# Side-chain replacements in a nanobody against an OsmC-like protein

Target, an OsmC-like protein from Lactobacillaceae: MAVDGSLYHTEVVNEHGLVGESFVRGNEGLALGVSSSLINSPGTNPEQFIGFALSTCFNATIGLVERGHNLKPDTVIHTAVDNLKDTTGYKFVVRCQILFHELDNEQAQQMVDEALDTCPVAKLLKANENVTFEVVDKFSF

Starting nanobody, numbered sequentially along the chain: QVQLVESGGGLVQVGGSLRLSCVVSGSSFRYLSIGWYRQAPGKRREMVADIDFQDRTDYAGSVKGRFTISRDNAKKTSYLQMNNVKPEDTGVYYCRLVGWRSYWGQGTQVTVSS

Modelled complex:
Amino acid sequence: MAVDGSLYHTEVVNEHGLVGESFVRGNEGLALGVSSSLINSPGTNPEQFIGFALSTCFNATIGLVERGHNLKPDTVIHTAVDNLKDTTGYKFVVRCQILFHELDNEQAQQMVDEALDTCPVAKLLKANENVTFEVVDKFSF
Amino acid sequence: QVQLVESGGGLVQVGGSLRLSCVVSGSSFRYLSIGWYRQAPGKRREMVADIDFQDRTDYAGSVKGRFTISRDNAKKTSYLQMNNVKPEDTGVYYCRLVGWRSYWGQGTQVTVSS
């Protein structure tokens, strides 16, 4: 059941962890094969899900911010997600690089700063010291 | 309230050396890259050196072999060792921390004199 006031409701199900699929509940919902990032097997993984969610949502949000400033959206995002050992289990480090083809550094930083305040995926990740955002002239990954 | 404070700027003779420091507060620093930029009068701010949280470094071509960036995570500090300085190294040097967003210091003046 959606929360009151919801504009979009979706439910994702996983029954077997890193075996089988994760799928969207409902008629003909998306199903994605999953596997551990630590083995050589087909499938996606939690690292890639995070990268997909952040890259997609943040780039779309930057596009809205750019249009609000009468700028043409032409922004590329690369997100690296690394799985590291932690003192308890594992942790991810998430590095988001944003390249603007036409903006100077000051304009580009303004677009990113505004997007960080409005992007719903970024809001979920806020306050995590292992998630970073950088305007770049060229991608390092 | 992330804050960056640069220090160590001043007057240095051509061919001399100077060491800049950038102290970070309000952040753990641990997973963040930090770098140095400079701006000469009438010029755009340009990247000088960068060091990531795993100590991997990158340098502008104009400073390779002369400048060395380092970091001390315990002190939350980055250093820029400037050796064999040239007149074109004159400018205001800023540190930049790459975290949730970019954070900048207020800058420290470096003047290279003959």
């Amino acid at each position: 059941m959606a929360v009151d006031g919801s504009l979009y409701h979706t439910e994702v199900v996983n029954e077997h962890g890193l075996v089988g699929e994760s799928f969207v509940r409902g008629n003909e919902g998306l199903a994605l094969g999953v596997s551990s990032s630590l083995i050589n097997s087909p499938g996606t993984n939690p690292e890639q899900f995070i990268g997909f969610a952040l890259s997609t949502c943040f780039n779309a949000t930057i596009g809205l911010v750019e249009r609000g400033h009468n700028l043409k959206p032409d922004t590329v995002i690369h997100t690296a997600v690394d799985n590291l050992k932690d003192t308890t289990g594992y942790k991810f480090v998430v590095r988001c690089q944003i390249l603007f083809h036409e903006l100077d550094n000051e304009q580009a930083q303004q677009m990113v700063d505004e997007a960080l305040d409005t992007c719903p995926v970024a809001k979920l990740l806020k306050a995590n010291e292992n998630v970073t955002f950088e305007v770049v002239d060229k991608f390092s990954f | 309230q992330v804050q960056l404070v640069e220090s160590g700027g001043g007057l240095v003779q051509v061919g001399g050396s100077l060491r800049l420091s950038c102290v970070v507060s309000g952040s753990s620093f641990r997973y963040l890259s930090i770098g140095w930029y400079r701006q000469a009068p009438g010029k755009r701010r340009e990247m000088v050196a960068d060091i990531d949280f795993q100590d991997r470094t990158d340098y502008a071509g104009s400073v390779k072999g002369r400048f060395t960036i380092s970091r001390d995570n315990a002190k939350k500090t980055s250093y820029l060792q400037m050796n064999n300085v040239k007149p074109e190294d004159t400018g205001v040097y800023y540190c930049r921390l790459v975290g949730w967003r970019s954070y900048w210091g207020q800058g420290t003046q470096v003047t290279v004199s003959s």

All structures and effects described here are computed predictions of the binding interface, not measurements.

1. Q: What does p.Gly26Thr do in the binder's CDR1? A: The predicted effect is negative. Neither residue holds a steady contact with the target, but the neighbours change. Binder Ser28 loses its hydrogen bond to target Glu129, and binder Tyr31 leaves target Val93 and Asn130, although binder Arg101 gains contact with target Leu116. Glycine may allow a loop shape that branched threonine resists. The starting design remains the parent sequence.

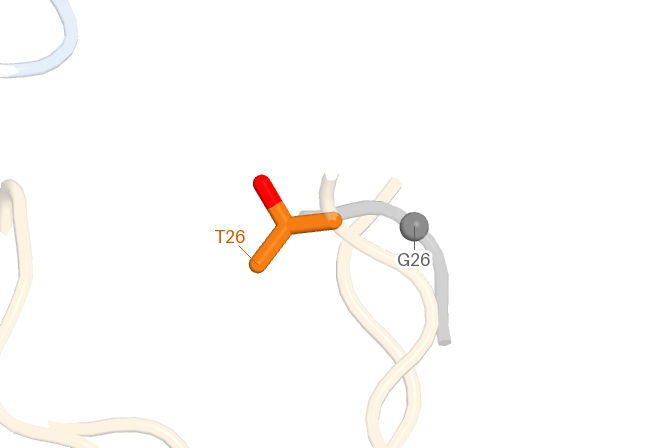
The p.Gly26Thr site, with no target residue near enough to draw; close-ups show the old side chain in gray, the new in orange and target residues in blue. Here and below, any dashes link polar atoms that lie close in one sampled model; the text counts only contacts that most of the models share.

2. Q: How does p.Arg101Gly in CDR3 fare? A: Its predicted effect is negative. Arginine lies against target Asp113 and forms a salt bridge with Asp117, whereas glycine only grazes target Gln109, Leu116 and Phe133. Losing a long, positive side chain beside these acidic residues probably explains the cost, and Arg101 stays.

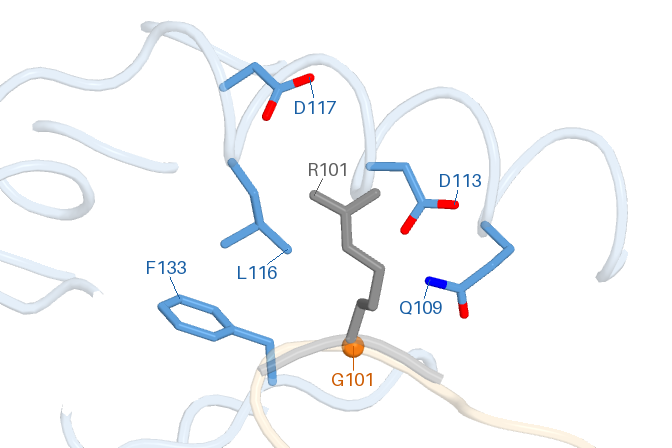
Binder p.Arg101Gly with target Gln109, Asp113, Leu116, Asp117 and Phe133.

3. Q: What follows from p.Trp100Phe in CDR3? A: The predicted effect is about neutral. Tryptophan rests against a largely hydrophobic patch of the target: Leu116, Ala122, Leu125, Lys126, Val131 and Phe133. Phenylalanine keeps all but Val131, while binder Arg101 picks up target Leu116. The smaller ring seems to cover enough of the patch, but the parent sequence retains Trp100.

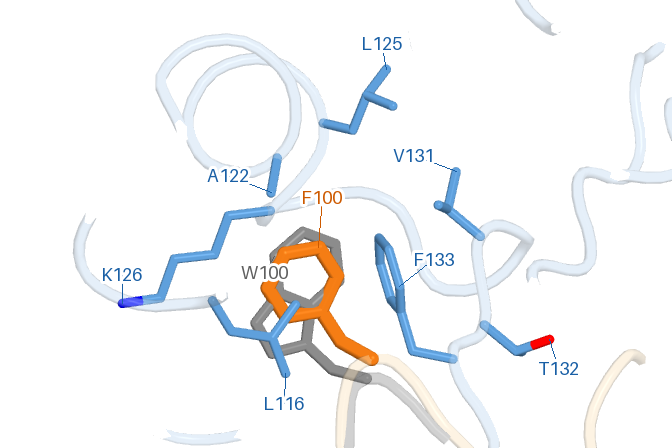
Binder p.Trp100Phe among target Leu116, Ala122, Leu125, Lys126, Val131 and Phe133.

4. Q: What happens with p.Phe53Tyr in CDR2? A: This replacement has a negative predicted effect. Phenylalanine sits against Val93 on a target strand, while tyrosine loses that contact and only brushes target Arg95. Binder Tyr31 also trades target Asn130 for Leu84. The added hydroxyl may keep the ring from settling on the nonpolar valine, and Phe53 is kept.

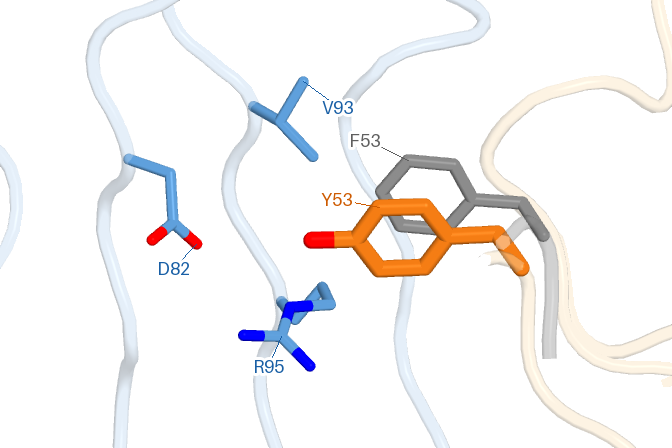
Binder p.Phe53Tyr near target Asp82, Val93 and Arg95.

5. Q: What is the outcome of p.Tyr31Lys in CDR1? A: The predicted effect is negative. Tyrosine spans target Lys91, Val93 and Asn130, and lysine gives these up to lie against target Glu129 and form a salt bridge with it. Binder Arg96 also gains packing against target Glu134. The new charge pair apparently cannot make up for the ring's broad contact, so Tyr31 remains.

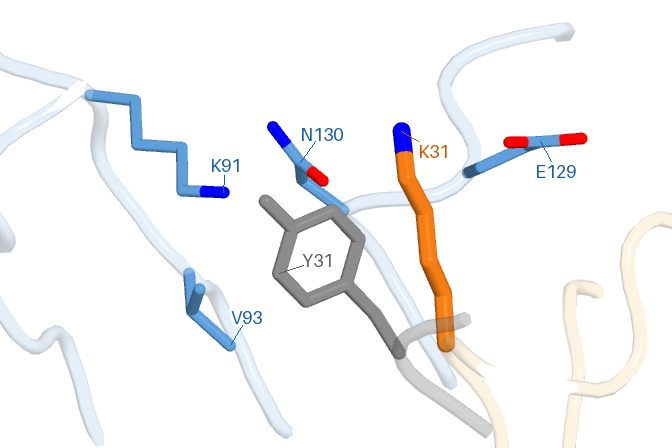
Binder p.Tyr31Lys with target Lys91, Val93, Glu129 and Asn130.

6. Q: What does p.Val98Ile do in CDR3? A: The prediction is essentially neutral. Both side chains lean on target Glu134, and isoleucine's extra carbon finds no new partner. The parent sequence keeps valine.

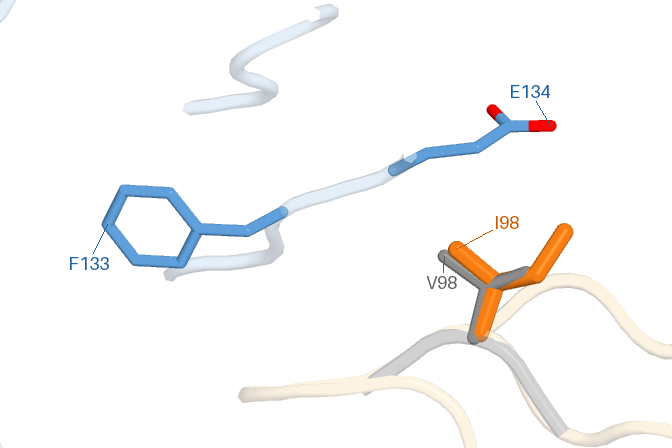
Binder p.Val98Ile beside target Phe133 and Glu134.

7. Q: How does p.Leu32Lys in CDR1 fare? A: The predicted effect is positive. Leucine and lysine both make only glancing contact with target Glu129 and Thr132. Elsewhere, binder Tyr31 now lies against target Glu129, and binder Arg96 against target Glu134. A polar residue may suit these polar surroundings better, or may help its neighbours settle. Lys32 enters the parent sequence.

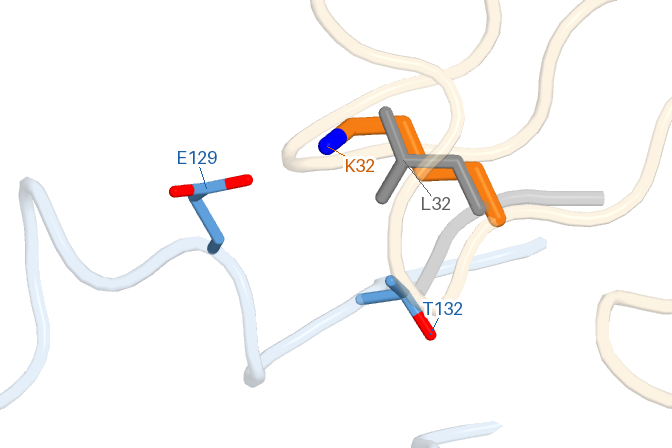
Binder p.Leu32Lys near target Glu129 and Thr132.

8. Q: What comes of p.Lys32Asn at the same position? A: Here the predicted effect is positive. Asparagine drops the faint contact with target Glu129 and merely skims Thr132, so the contacts do not explain the gain. Since a neutral amide outperforms lysine, the shared advantage over leucine may be polarity rather than charge. Asn32 is carried forward.

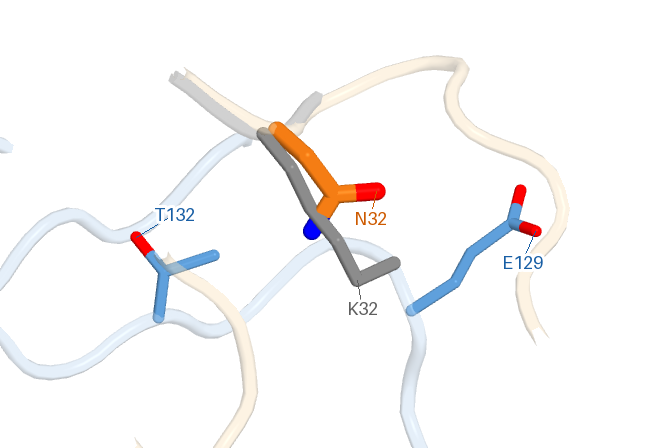
Binder p.Lys32Asn near target Glu129 and Thr132.

9. Q: What does p.Asp58Gln do in CDR2? A: Its predicted effect is roughly neutral. Neither side chain has a lasting contact with the target, which probably explains why removing the charge matters so little. Asp58 stays.

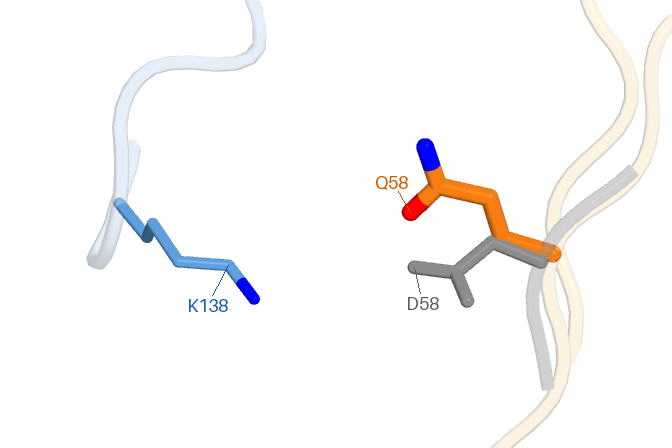
Binder p.Asp58Gln with target Lys138.

10. Q: What follows from p.Arg96Lys in CDR3? A: This round has a positive predicted effect. Arginine both presses against target Glu134 and forms a salt bridge with it, while lysine keeps only the bridge. The slimmer side chain may make the charge pair more comfortably, though the contacts alone do not show why. Lys96 joins Asn32 in the parent sequence.

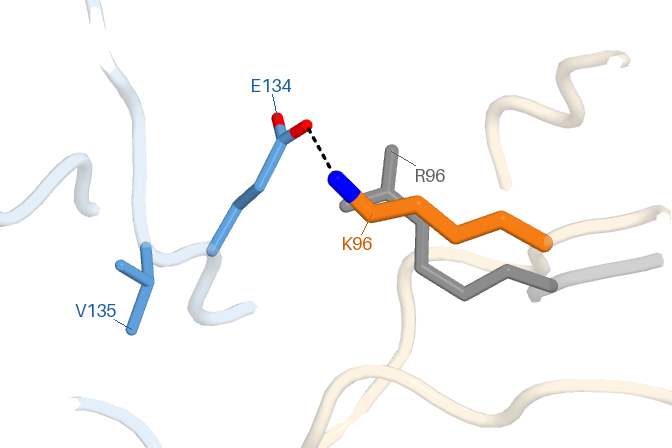
Binder p.Arg96Lys beside target Glu134 and Val135.

11. Q: What happens with p.Ser102Tyr in CDR3? A: The predicted effect is strongly negative. In the current parent sequence, serine only lightly meets target Gln109, Phe133, Glu134 and Val135. Tyrosine hydrogen-bonds to Gln109 and lies against Gln109, Glu134 and Val135. These added contacts do not account for the loss, but a bulky ring may crowd the space between the target's helix and strand. Ser102 is retained.

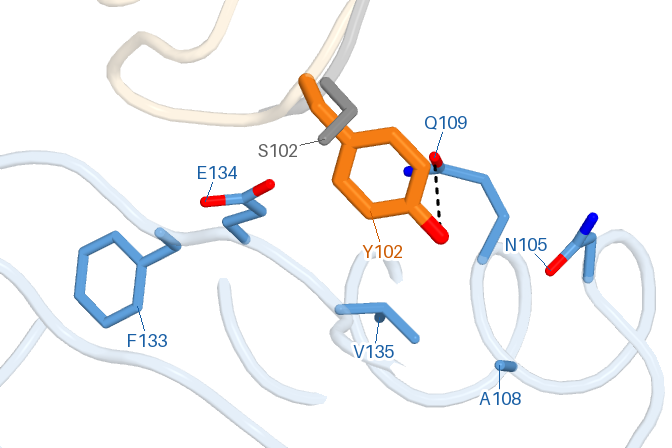
Binder p.Ser102Tyr with target Asn105, Ala108, Gln109, Phe133, Glu134 and Val135.

12. Q: How does p.Tyr31Phe in CDR1 fare? A: The predicted effect is close to neutral. Both rings contact target Lys91, Val93, Glu129 and Asn130, suggesting that the hydroxyl contributes little. The parent sequence is unchanged.

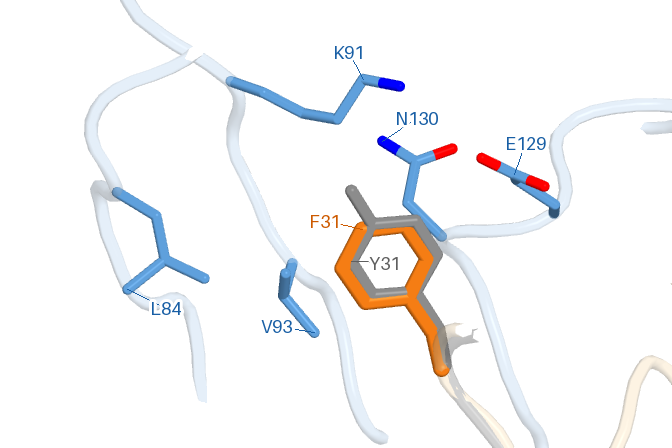
Binder p.Tyr31Phe among target Leu84, Lys91, Val93, Glu129 and Asn130.

13. Q: And p.Tyr31Ala at the same position? A: A negative effect is predicted. Alanine no longer reaches target Lys91 or Val93, and only grazes Glu129, Asn130 and Thr132. Binder Arg30 is also no longer close to the like-charged target Lys91, but any relief seems too small to offset the missing ring. Tyr31 stays.

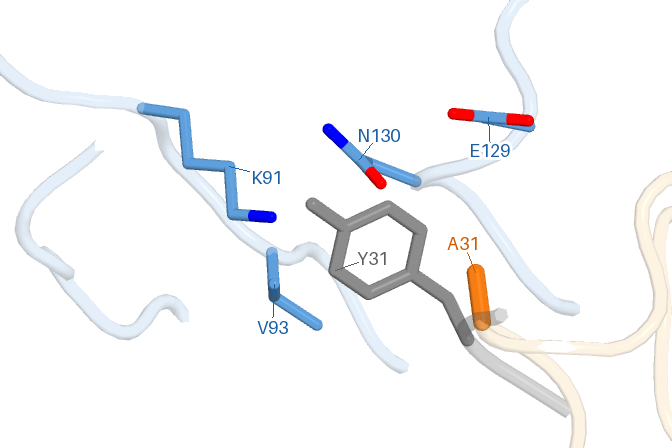
Binder p.Tyr31Ala with target Lys91, Val93, Glu129 and Asn130.

14. Q: What does p.Trp100Leu do in CDR3? A: Its predicted effect is negative. Leucine keeps target Leu116, Lys126 and Phe133 but loses Ala122, Leu125 and Val131, while binder Arg30 gains contact with target Glu129. Because phenylalanine was tolerated here, the patch seems to need a broad side chain as well as a hydrophobic one. Trp100 remains.

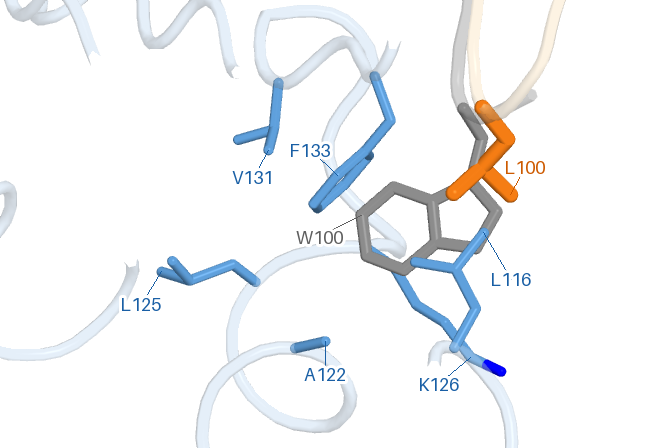
Binder p.Trp100Leu among target Leu116, Ala122, Leu125, Lys126, Val131 and Phe133.

15. Q: How does p.Tyr31Lys fare now that the parent sequence carries Asn32 and Lys96? A: The predicted effect is negative and large. Lysine again makes a salt bridge with target Glu129 while abandoning Lys91, Val93 and Asn130. The parent's tyrosine already reaches Glu129, so lysine may have less to offer than in round 5. Tyr31 is kept.

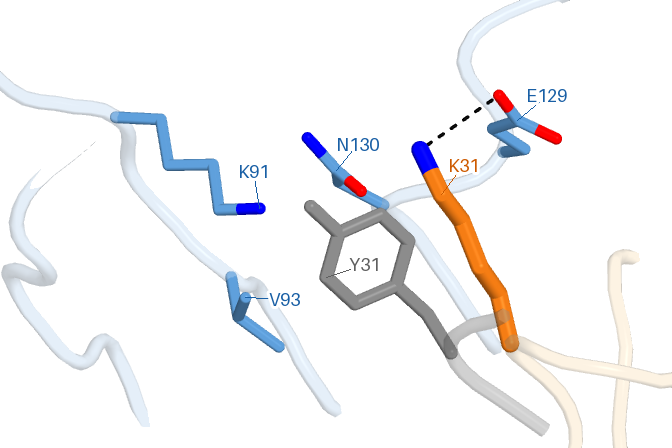
Binder p.Tyr31Lys beside target Lys91, Val93, Glu129 and Asn130.

16. Q: What does p.Val98Ile do in this same parent sequence? A: This time the predicted effect is negative. Both residues still rest against target Glu134, so the contacts do not explain the difference from round 6. A replacement tolerated in one sequence can be costly in a close relative. Val98 stays.

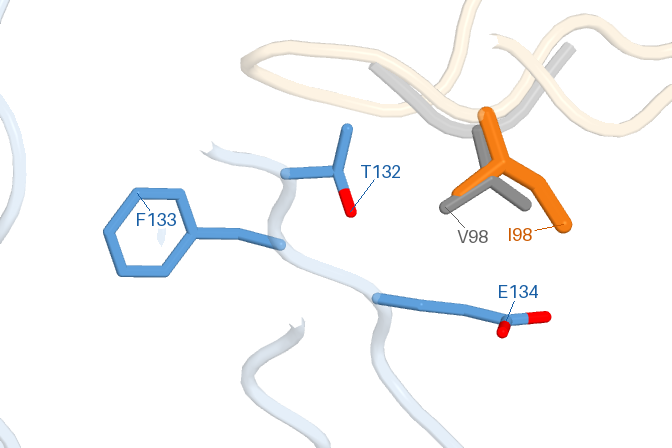
Binder p.Val98Ile near target Thr132, Phe133 and Glu134.

17. Q: What comes of p.Phe53Leu in CDR2? A: A strongly negative effect is predicted. Phenylalanine's packing against target Val93 gives way to faint contacts with Val93 and Arg95. Binder Ser28 gains a backbone hydrogen bond with target Glu129, and binder Tyr31 a hydrogen bond with target Lys91, but binder Arg101 loses its packing against target Asp113. Together with round 4, this suggests that a plain, nonpolar ring fits Val93 best. Phe53 is retained.

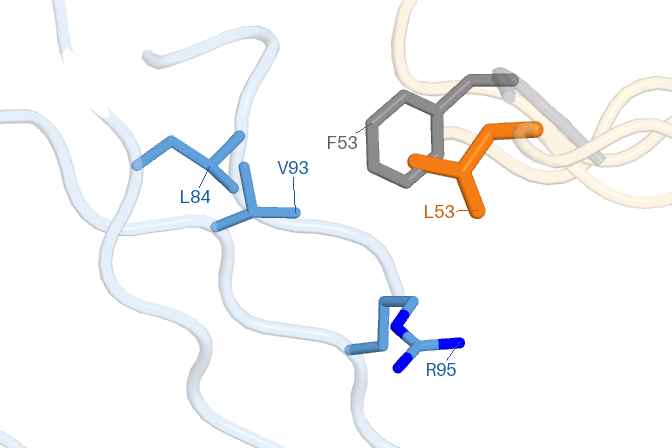
Binder p.Phe53Leu with target Leu84, Val93 and Arg95.

The best design overall is the parent sequence from round 10, carrying p.Leu32Asn + p.Arg96Lys. Its predicted effect relative to the start is strongly positive, and its interface is modelled with confidence.

Final nanobody: QVQLVESGGGLVQVGGSLRLSCVVSGSSFRYNSIGWYRQAPGKRREMVADIDFQDRTDYAGSVKGRFTISRDNAKKTSYLQMNNVKPEDTGVYYCKLVGWRSYWGQGTQVTVSS

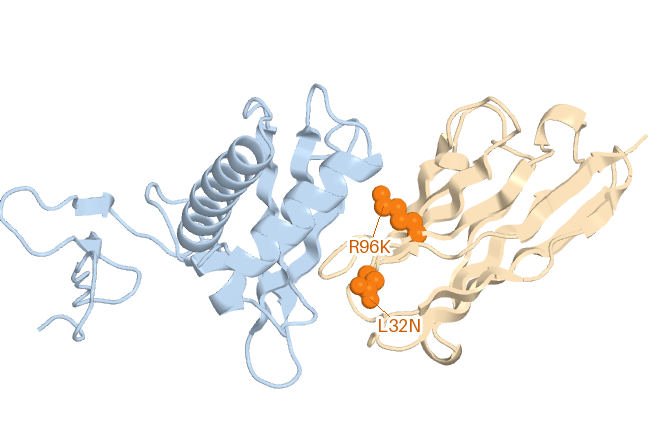
The final complex, with the target in pale blue, the binder in pale orange and the side chains that differ from the start as orange spheres.

The predictions favor an interface built on CDR3 and supported by rings from CDR1 and CDR2. Binder position 100 needs a large aromatic, tryptophan or phenylalanine, for the patch around target Leu116, Leu125 and Phe133. Next to it, binder Gly99 makes a backbone hydrogen bond with target Phe133. Around target Val93, the predictions favor tyrosine or phenylalanine at binder position 31 and phenylalanine at 53.

Positive side chains are favored opposite the target's acidic residues: binder Lys96 pairs with target Glu134, and binder Arg101 with target Asp113 in the final model. Binder position 32 does best with a small polar residue, asparagine, while valine at 98 and glycine at 26 are best left in place.

The predictions disfavor a bulky ring at binder position 102, leucine at 53 or 100, tyrosine at 53, glycine at 101, and giving up the ring at 31, even in exchange for a salt bridge.